User: An arginine on a strand, near a loop histidine, marks the site on this target, the pyrroloquinoline quinone biosynthesis peptide chaperone PqqD from Comamonadaceae.

The target sequence is: MNGPTTTIGLSERFRLVAHYRLQWEEVQKAWVLLYPEGMVKLNGSAGEIMHRLSAEKTVQALIEELEIHFDTPELTADVVDFLAIAQRQGWVKPL

The starting minibinder, 89 residues long, is: SSLFVEMYKLGRKFLEKLEKEYGEKSEEIRKIIEKYMEKLKEGKDEDDLIDVMMDAMVELYKEMVKSGLDLEFFDELREEFSEAIKKVR

The two are predicted to dock like this:
């Protein structure tokens, strides 16, 4: 497998793209991403990452919050990989 | 701006649709739509107008789920909002 196409630094700051909103859906117990062109139901880990980016934060702070939330260390690669996907999808942007 | 005109027309259209399809069940939805139509008048540019509409969409989603109403109304409004953006861009 070839290496990653994008490298994201731990000190980079990310935030949800303008006009995007996250809404908790009580019946399905899931985060829903709403945007002008549509909506997407997020799986549990994606939802936990995304709603924390409703405000700007560093990748490092995001990882630390998620390691506490999931009671799991060493989430850096998983979070960075997700952020690359989310950035490619146009859901989040670096600042 | 032309986006304001399109969004205001959407608000009017969907208020009429709401009354026809849901009657009294729709009072809270009607209040939300009317609130955001008034907020559109305060929009300074297209980004403000889109933000007003996205805030409306969040509040409508929450209320329709809470009220047990079918999301078809919400989906139609969202689709027409998306088309209105494309029309003026």
């Amino acid at each position: 497998m070839n290496g990653p196409t994008t490298t994201i630094g731990l000190s980079e700051r990310f935030r949800l793209v303008a006009h995007y909103r996250l809404q908790w859906e009580e019946v399905q117990k899931a985060w829903v991403l709403l945007y002008p062109e549509g909506m997407v139901k997020l799986n549990g880990s994606a939802g936990e990452i995304m709603h924390r980016l409703s405000a700007e934060k560093t990748v490092q702070a995001l990882i630390e919050e998620l390691e506490i939330h999931f009671d799991t260390p060493e989430l850096t690669a998983d979070v960075v990989d997700f952020l690359a996907i989310a950035q490619r999808q146009g859901w989040v942007k670096p600042l | 701006s032309s986006l304001f005109v399109e969004m205001y027309k959407l608000g009017r259209k969907f208020l009429e649709k709401l009354e026809k399809e849901y009657g009294e069940k729709s009072e809270e939805i009607r209040k939300i739509i009317e609130k955001y139509m008034e907020k559109l008048k305060e929009g300074k540019d297209e980004d403000d107008l889109i933000d007003v509409m996205m805030d409306a969409m969040v509040e409508l989603y929450k209320e329709m789920v809470k009220s047990g109403l079918d999301l078809e109304f919400f989906d139609e409004l969202r689709e027409e909002f998306s088309e209105a953006i494309k029309k003026v861009r």

How does the binder sit?

Model: Its helix 3 runs past that arginine, the target's Arg21, and the nearby His19, while helix 4 faces the target's Pro36 loop. All structures and outcomes here are computed, with the predicted interface judged in place of any measurement. Each variant is compared with the reference, the best design up to that point.

User: What does D51L do, in helix 3?

Model: It is predicted to weaken binding greatly. The binder's Asp51 hydrogen-bonds to the target's His19 and forms a salt bridge with Arg21. Leucine rests against the target's Ala18 and His19 but can make neither bond, and the binder's Asp47 loses its hydrogen bond to His19 too. Nonpolar contact seems a poor substitute here.

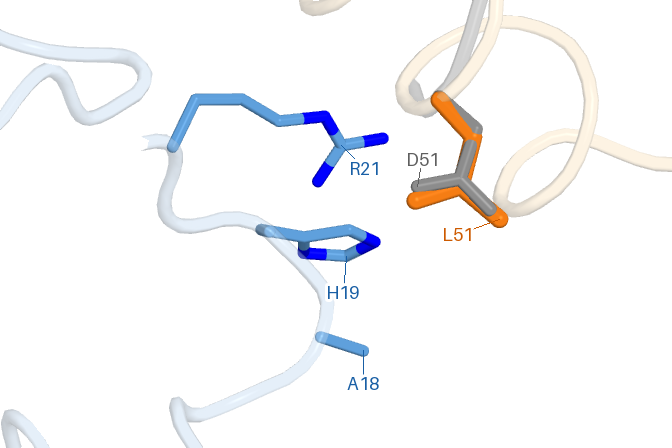
D51L beside the target's Ala18, His19 and Arg21, with the old side chain gray, the new one orange and target residues blue. Each close-up shows one of several predicted models, with close polar atoms joined by dashes; the text goes by what most predictions agree on, which may be fewer bonds.

User: And V65L+F74T?

Model: Predicted binding is about unchanged, so the reference stays. Leucine only grazes the target's Glu25, which Val65 rests on, and threonine gives up Phe74's contact with the target's Leu34. The binder's Tyr61 picks up Leu34, which may compensate.

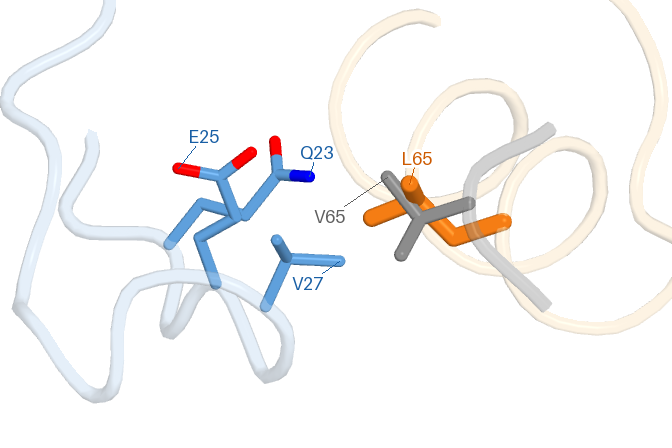
V65L with the target's Gln23, Glu25 and Val27.

User: How about D51M?

Model: This variant underperforms in silico. Methionine touches the target's His19, but the hydrogen bond and the Arg21 salt bridge are gone. It costs less than leucine, perhaps because it is more flexible, yet both results suggest this position needs its carboxylate.

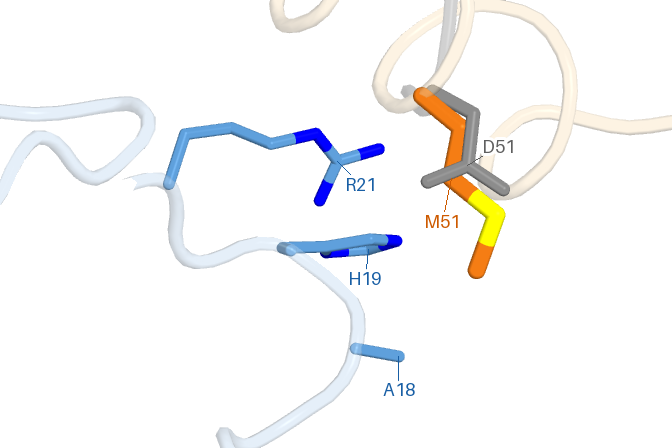
D51M near the target's Ala18, His19 and Arg21.

User: What happens with R78L+S82M, in helix 4?

Model: The pair makes a much poorer predicted binder. In the reference, the binder's Arg78 hydrogen-bonds to the backbone of the target's Glu37 and lies against Gly38, while Ser82 just brushes the same loop. The variant cannot be placed reliably on the target. A lost hydrogen bond or crowding by methionine could be responsible, and the two cannot be separated.

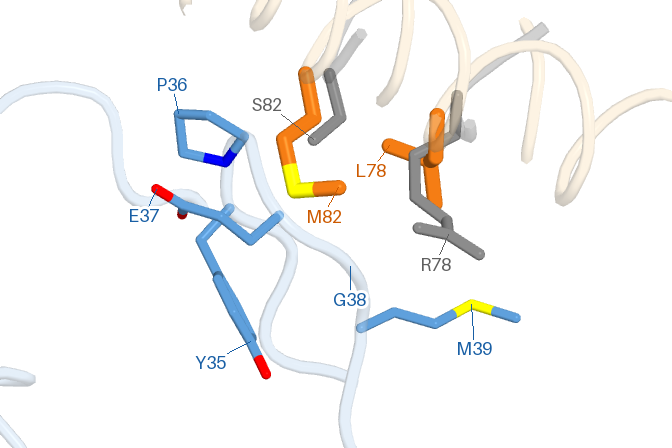
R78L+S82M alongside the target's stretch from Tyr35 to Met39.

User: What about M54S?

Model: It is predicted to weaken binding sharply. The binder's Met54 nestles among the target's His19, Arg21, Leu34, Tyr35 and Pro36, and with serine no dependable binding arrangement emerges. So short a side chain probably leaves the middle of the interface unfilled.

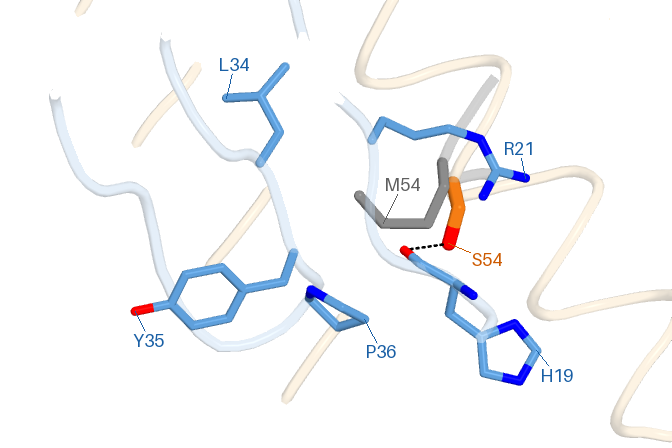
M54S amid the target's His19, Arg21, Leu34, Tyr35 and Pro36.

User: How does D47L fare?

Model: It is a poorer predicted binder. The binder's Asp47 both touches and hydrogen-bonds to the target's His19, whereas leucine only touches it. The histidine ring appears to prefer a polar partner on this side.

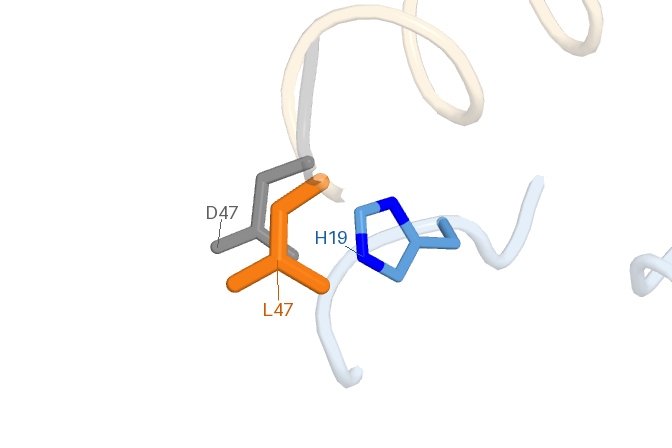
D47L next to the target's His19.

User: And K62E+S82A?

Model: The variant performs about like the reference in silico and is not kept. The binder's Lys62 leans on the target's Gln23, which glutamate scarcely reaches, and Ala82 only skims the target's Pro36. Since reversing the charge makes little difference in this pair, the lysine probably contributes little.

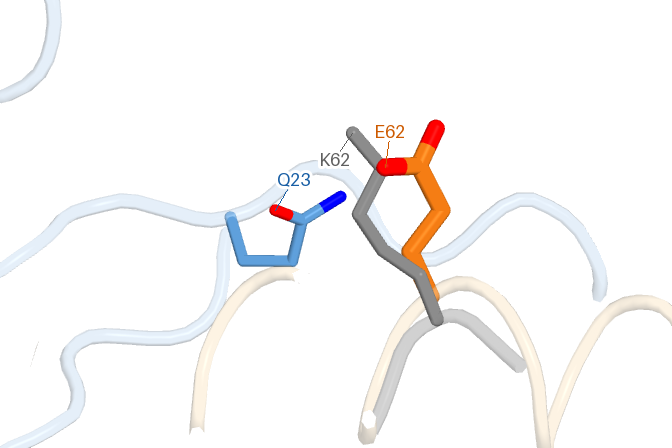
K62E with the target's Gln23.

User: What does M54Q do?

Model: It underperforms badly in silico, and its position on the target is uncertain. Glutamine is nearly as long as methionine, but brings a polar amide toward the target's Leu34, Tyr35 and Pro36. Together with the serine result, this suggests that the site needs nonpolar character and that length alone is not enough.

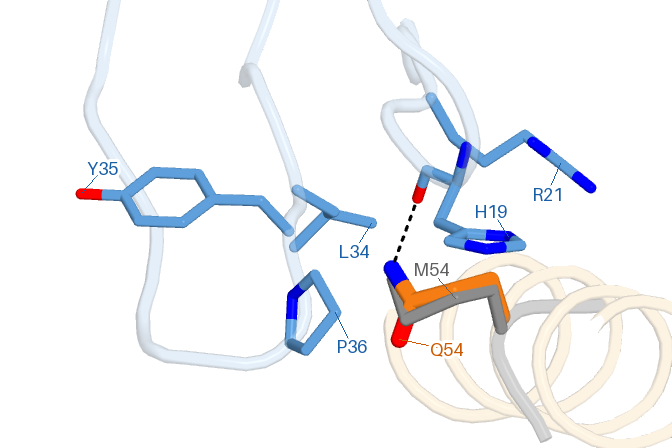
M54Q among the target's His19, Arg21, Leu34, Tyr35 and Pro36.

User: What about F4L, in helix 1?

Model: Predicted binding hardly moves, and the reference stands. Neither phenylalanine nor leucine at this binder position makes lasting contact with the target, so the swap says little about the interface.

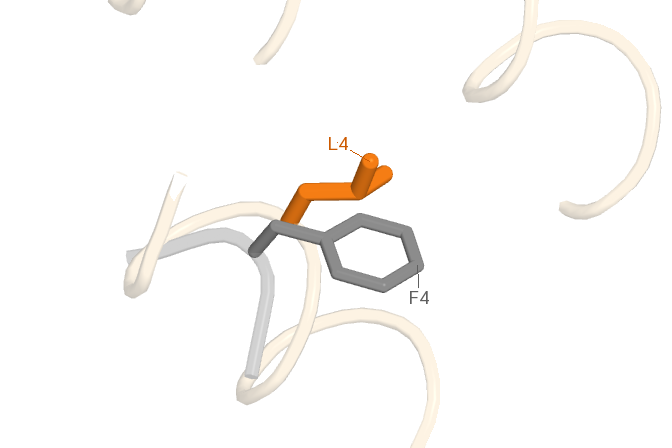
F4L, with no target residue close enough to be drawn.

User: How does K62H do?

Model: It is predicted to strengthen binding and becomes the reference. Where lysine leans on the target's Gln23, histidine lies against Glu25 and hydrogen-bonds to it. Its neighbors adjust too: the backbone of the binder's Val58 gains a hydrogen bond to Gln23, and Tyr61 leaves Gln23 to touch and hydrogen-bond to the target's Gln28. This added polar network plausibly explains the gain.

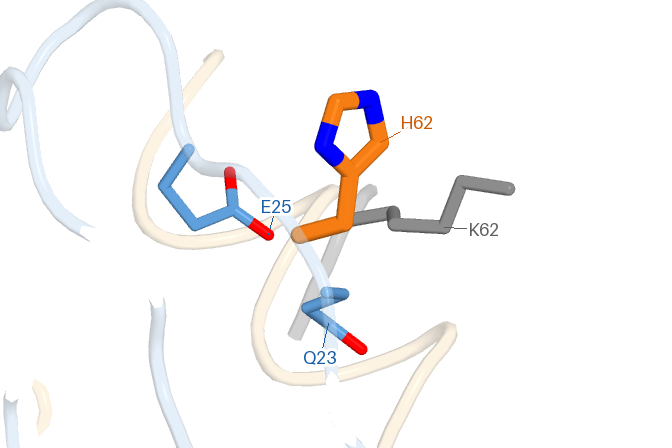
K62H beside the target's Gln23 and Glu25.

User: And F81N, in helix 4?

Model: The result is a far poorer predicted binder. The binder's Phe81 rests on the target's Pro36, a favorable pairing of rings, while asparagine merely grazes the target's Trp91 in an altered pose. The binder's Arg78 loses its hydrogen bonds to the Pro36 and Glu37 backbone, and Asp51 loses a backbone hydrogen bond to the target's Arg21. The phenylalanine may therefore help seat the whole binder.

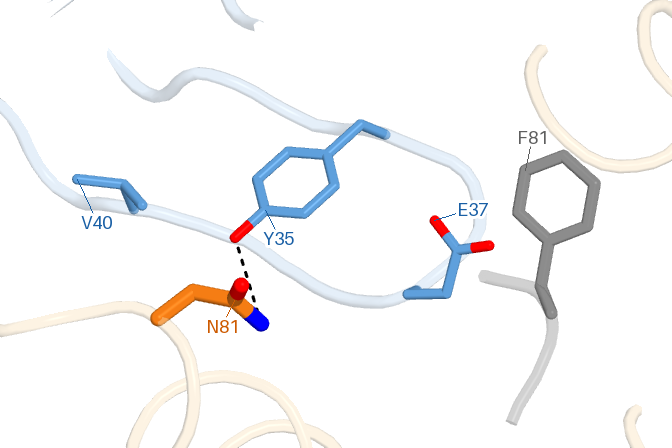
F81N, with the old binder laid onto the new pose, and the target's Tyr35, Glu37 and Val40.

User: What happens with D55Y?

Model: It is predicted to weaken binding severely. The binder's Asp55 forms a salt bridge with the target's Arg21, and with tyrosine there is no trustworthy model of the complex. Lost charge, added bulk or both may be to blame.

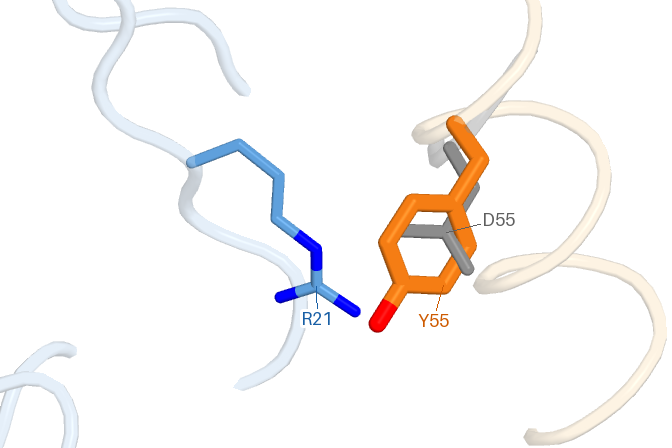
D55Y next to the target's Arg21.

User: How about R78Y?

Model: It comes out about level in silico, so arginine stays. Arg78 hydrogen-bonds to the backbone of the target's Pro36 and Glu37. Tyrosine bonds instead to the backbone of Tyr35 and Gly38, and lies against Leu34, Gly38 and Met39. The binder's Ser82 gains a hydrogen bond to the Pro36 backbone, while Tyr61 and Phe74 lose Leu34. It looks like an even trade, with no need for a positive charge.

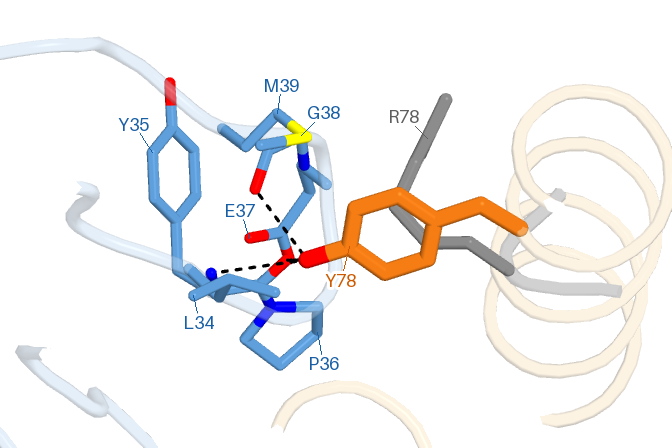
R78Y along the target's stretch from Leu34 to Met39.

User: What does I50Y do?

Model: The variant underperforms the reference in silico. Both isoleucine and tyrosine at this binder position sit against the target's His19, so the contacts do not explain the drop. The larger ring may simply fit less well.

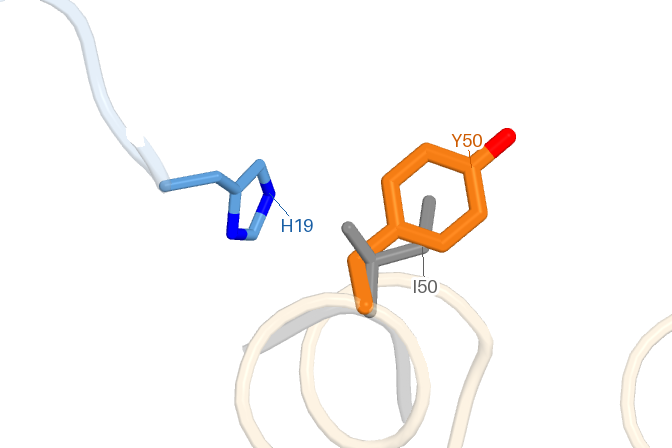
I50Y beside the target's His19.

User: And V58H?

Model: It is a poorer predicted binder. Histidine keeps valine's contacts with the target's Arg21 and Gln23, including the backbone hydrogen bond, and adds another hydrogen bond to Gln23. That extra bond does not pay off, possibly because a bulky polar ring is hard to accommodate here.

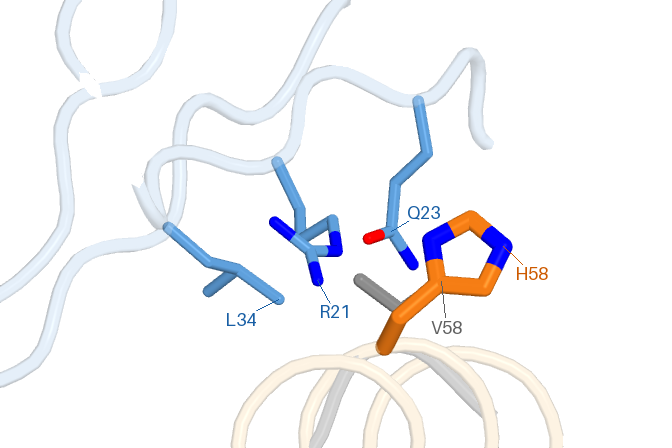
V58H with the target's Arg21, Gln23 and Leu34.

User: What about V65I?

Model: Predicted binding stays much the same, and valine is retained. In the current reference, the binder's Val65 rests on the target's Val27 and Gln28. Isoleucine does likewise, and its extra carbon finds no new partner.

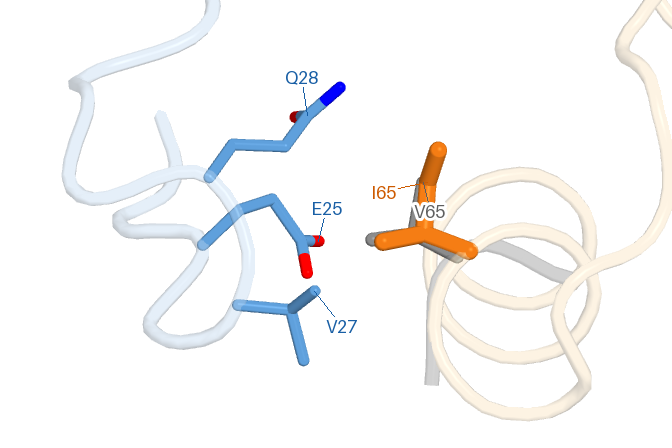
V65I near the target's Glu25, Val27 and Gln28.

User: How does E19K+S82A fare?

Model: It makes no real difference in silico and is not carried forward. The binder's position 19, in helix 1, has no lasting target contact with either charge. Ala82 settles against the target's Pro36, which serine only brushes, but the pair shows no benefit from that.

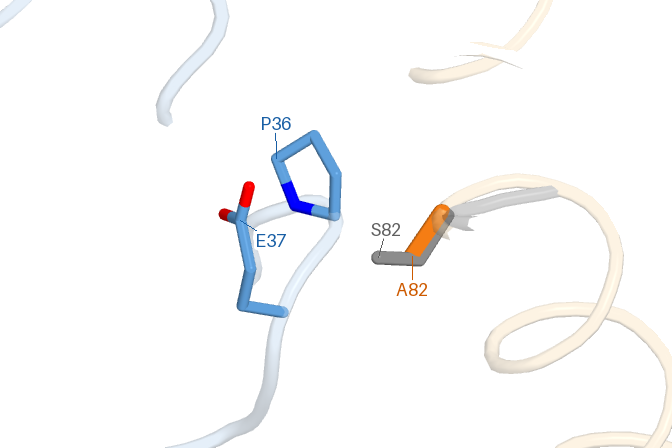
S82A beside the target's Pro36 and Glu37.

User: And I50A+R78Y?

Model: Together they are predicted to weaken binding greatly. Ala50 still touches the target's His19, and Tyr78 makes the same contacts as before, but the binder's Asp51 and Val58 lose their backbone hydrogen bonds to the target's Arg21 and Gln23. Because R78Y alone is neutral, the loss points to I50A, at least in this combination. Isoleucine's bulk may help hold helix 3 in place.

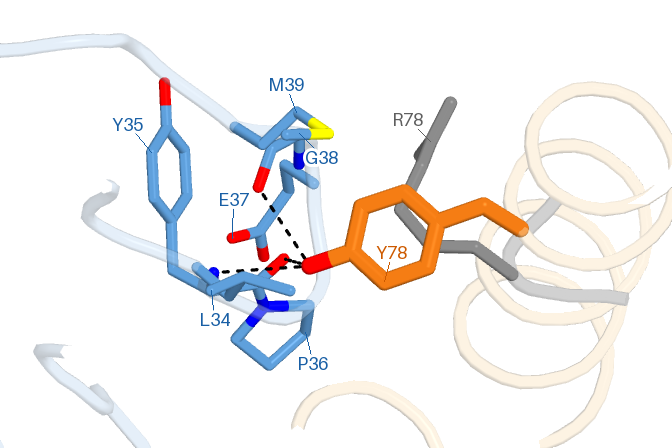
R78Y with the target's residues from Leu34 to Met39.

User: What does V58A+S82A do?

Model: It outperforms the reference in silico and replaces it. Ala58 keeps the contact with the target's Arg21 and the backbone hydrogen bond to Gln23, though it no longer presses on Gln23. Ala82 rests on the target's Pro36, and the binder's Tyr61 loses contact with the target's Met39. Smaller side chains may let the helices settle more comfortably. S82A brings no gain in its other pairings, which hints at V58A, but neither change is tested alone.

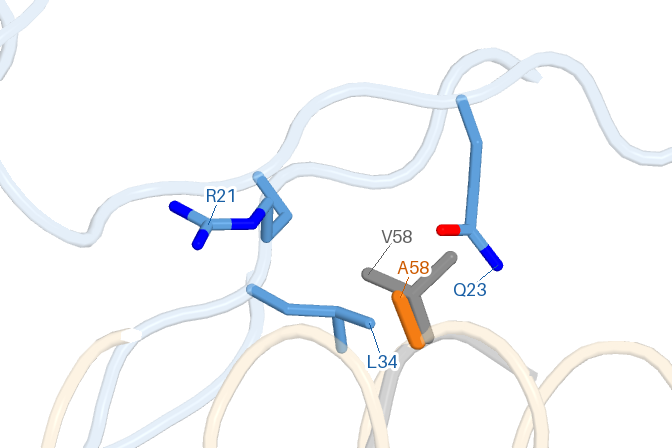
V58A near the target's Arg21, Gln23 and Leu34.

User: Which design is best overall?

Model: The one carrying V58A+K62H+S82A. It is a far better predicted binder than the starting design, and its interface is modelled with confidence.

Its sequence is: SSLFVEMYKLGRKFLEKLEKEYGEKSEEIRKIIEKYMEKLKEGKDEDDLIDVMMDAMAELYHEMVKSGLDLEFFDELREEFAEAIKKVR

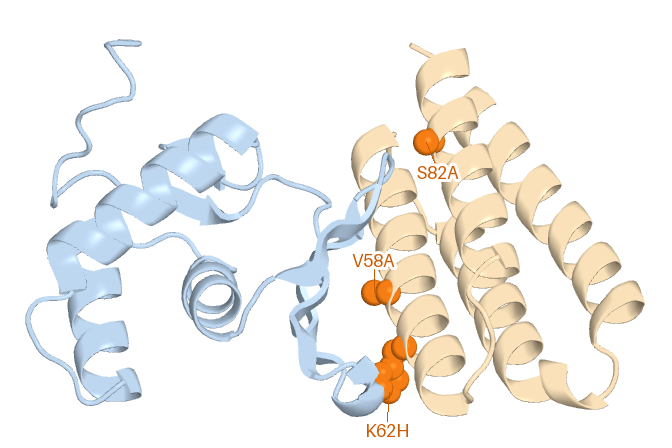
The whole final complex, with the target pale blue, the binder pale orange and the side chains that differ from the start as orange spheres.

User: So what does this target want from a binder?

Model: The predictions favor a nonpolar center with polar partners around it. In helix 3, the binder's Met54 fills the space beside the target's Leu34, Tyr35 and Pro36. Asp47 and Asp51 hydrogen-bond to the target's His19, Asp51 and Asp55 pair with Arg21, and Ile50 supplies medium-sized nonpolar support at His19. Further along, the predictions favor a small residue at binder position 58, and His62 and Tyr61 bonding to the target's Glu25 and Gln28.

In helix 4, they favor keeping Phe81, although it is not among the best design's steady contacts, and a side chain at position 78 that can hydrogen-bond to the target's backbone around Pro36, either arginine or tyrosine. Alanine or serine suits position 82. Binder positions 65 and 74 and the tested sites in helix 1 appear more forgiving.

The changes to avoid, by these predictions, are trading the three aspartates for nonpolar or aromatic residues, putting polar side chains at 54 or 81, making 50 much larger or smaller, and adding a bulky polar ring at 58.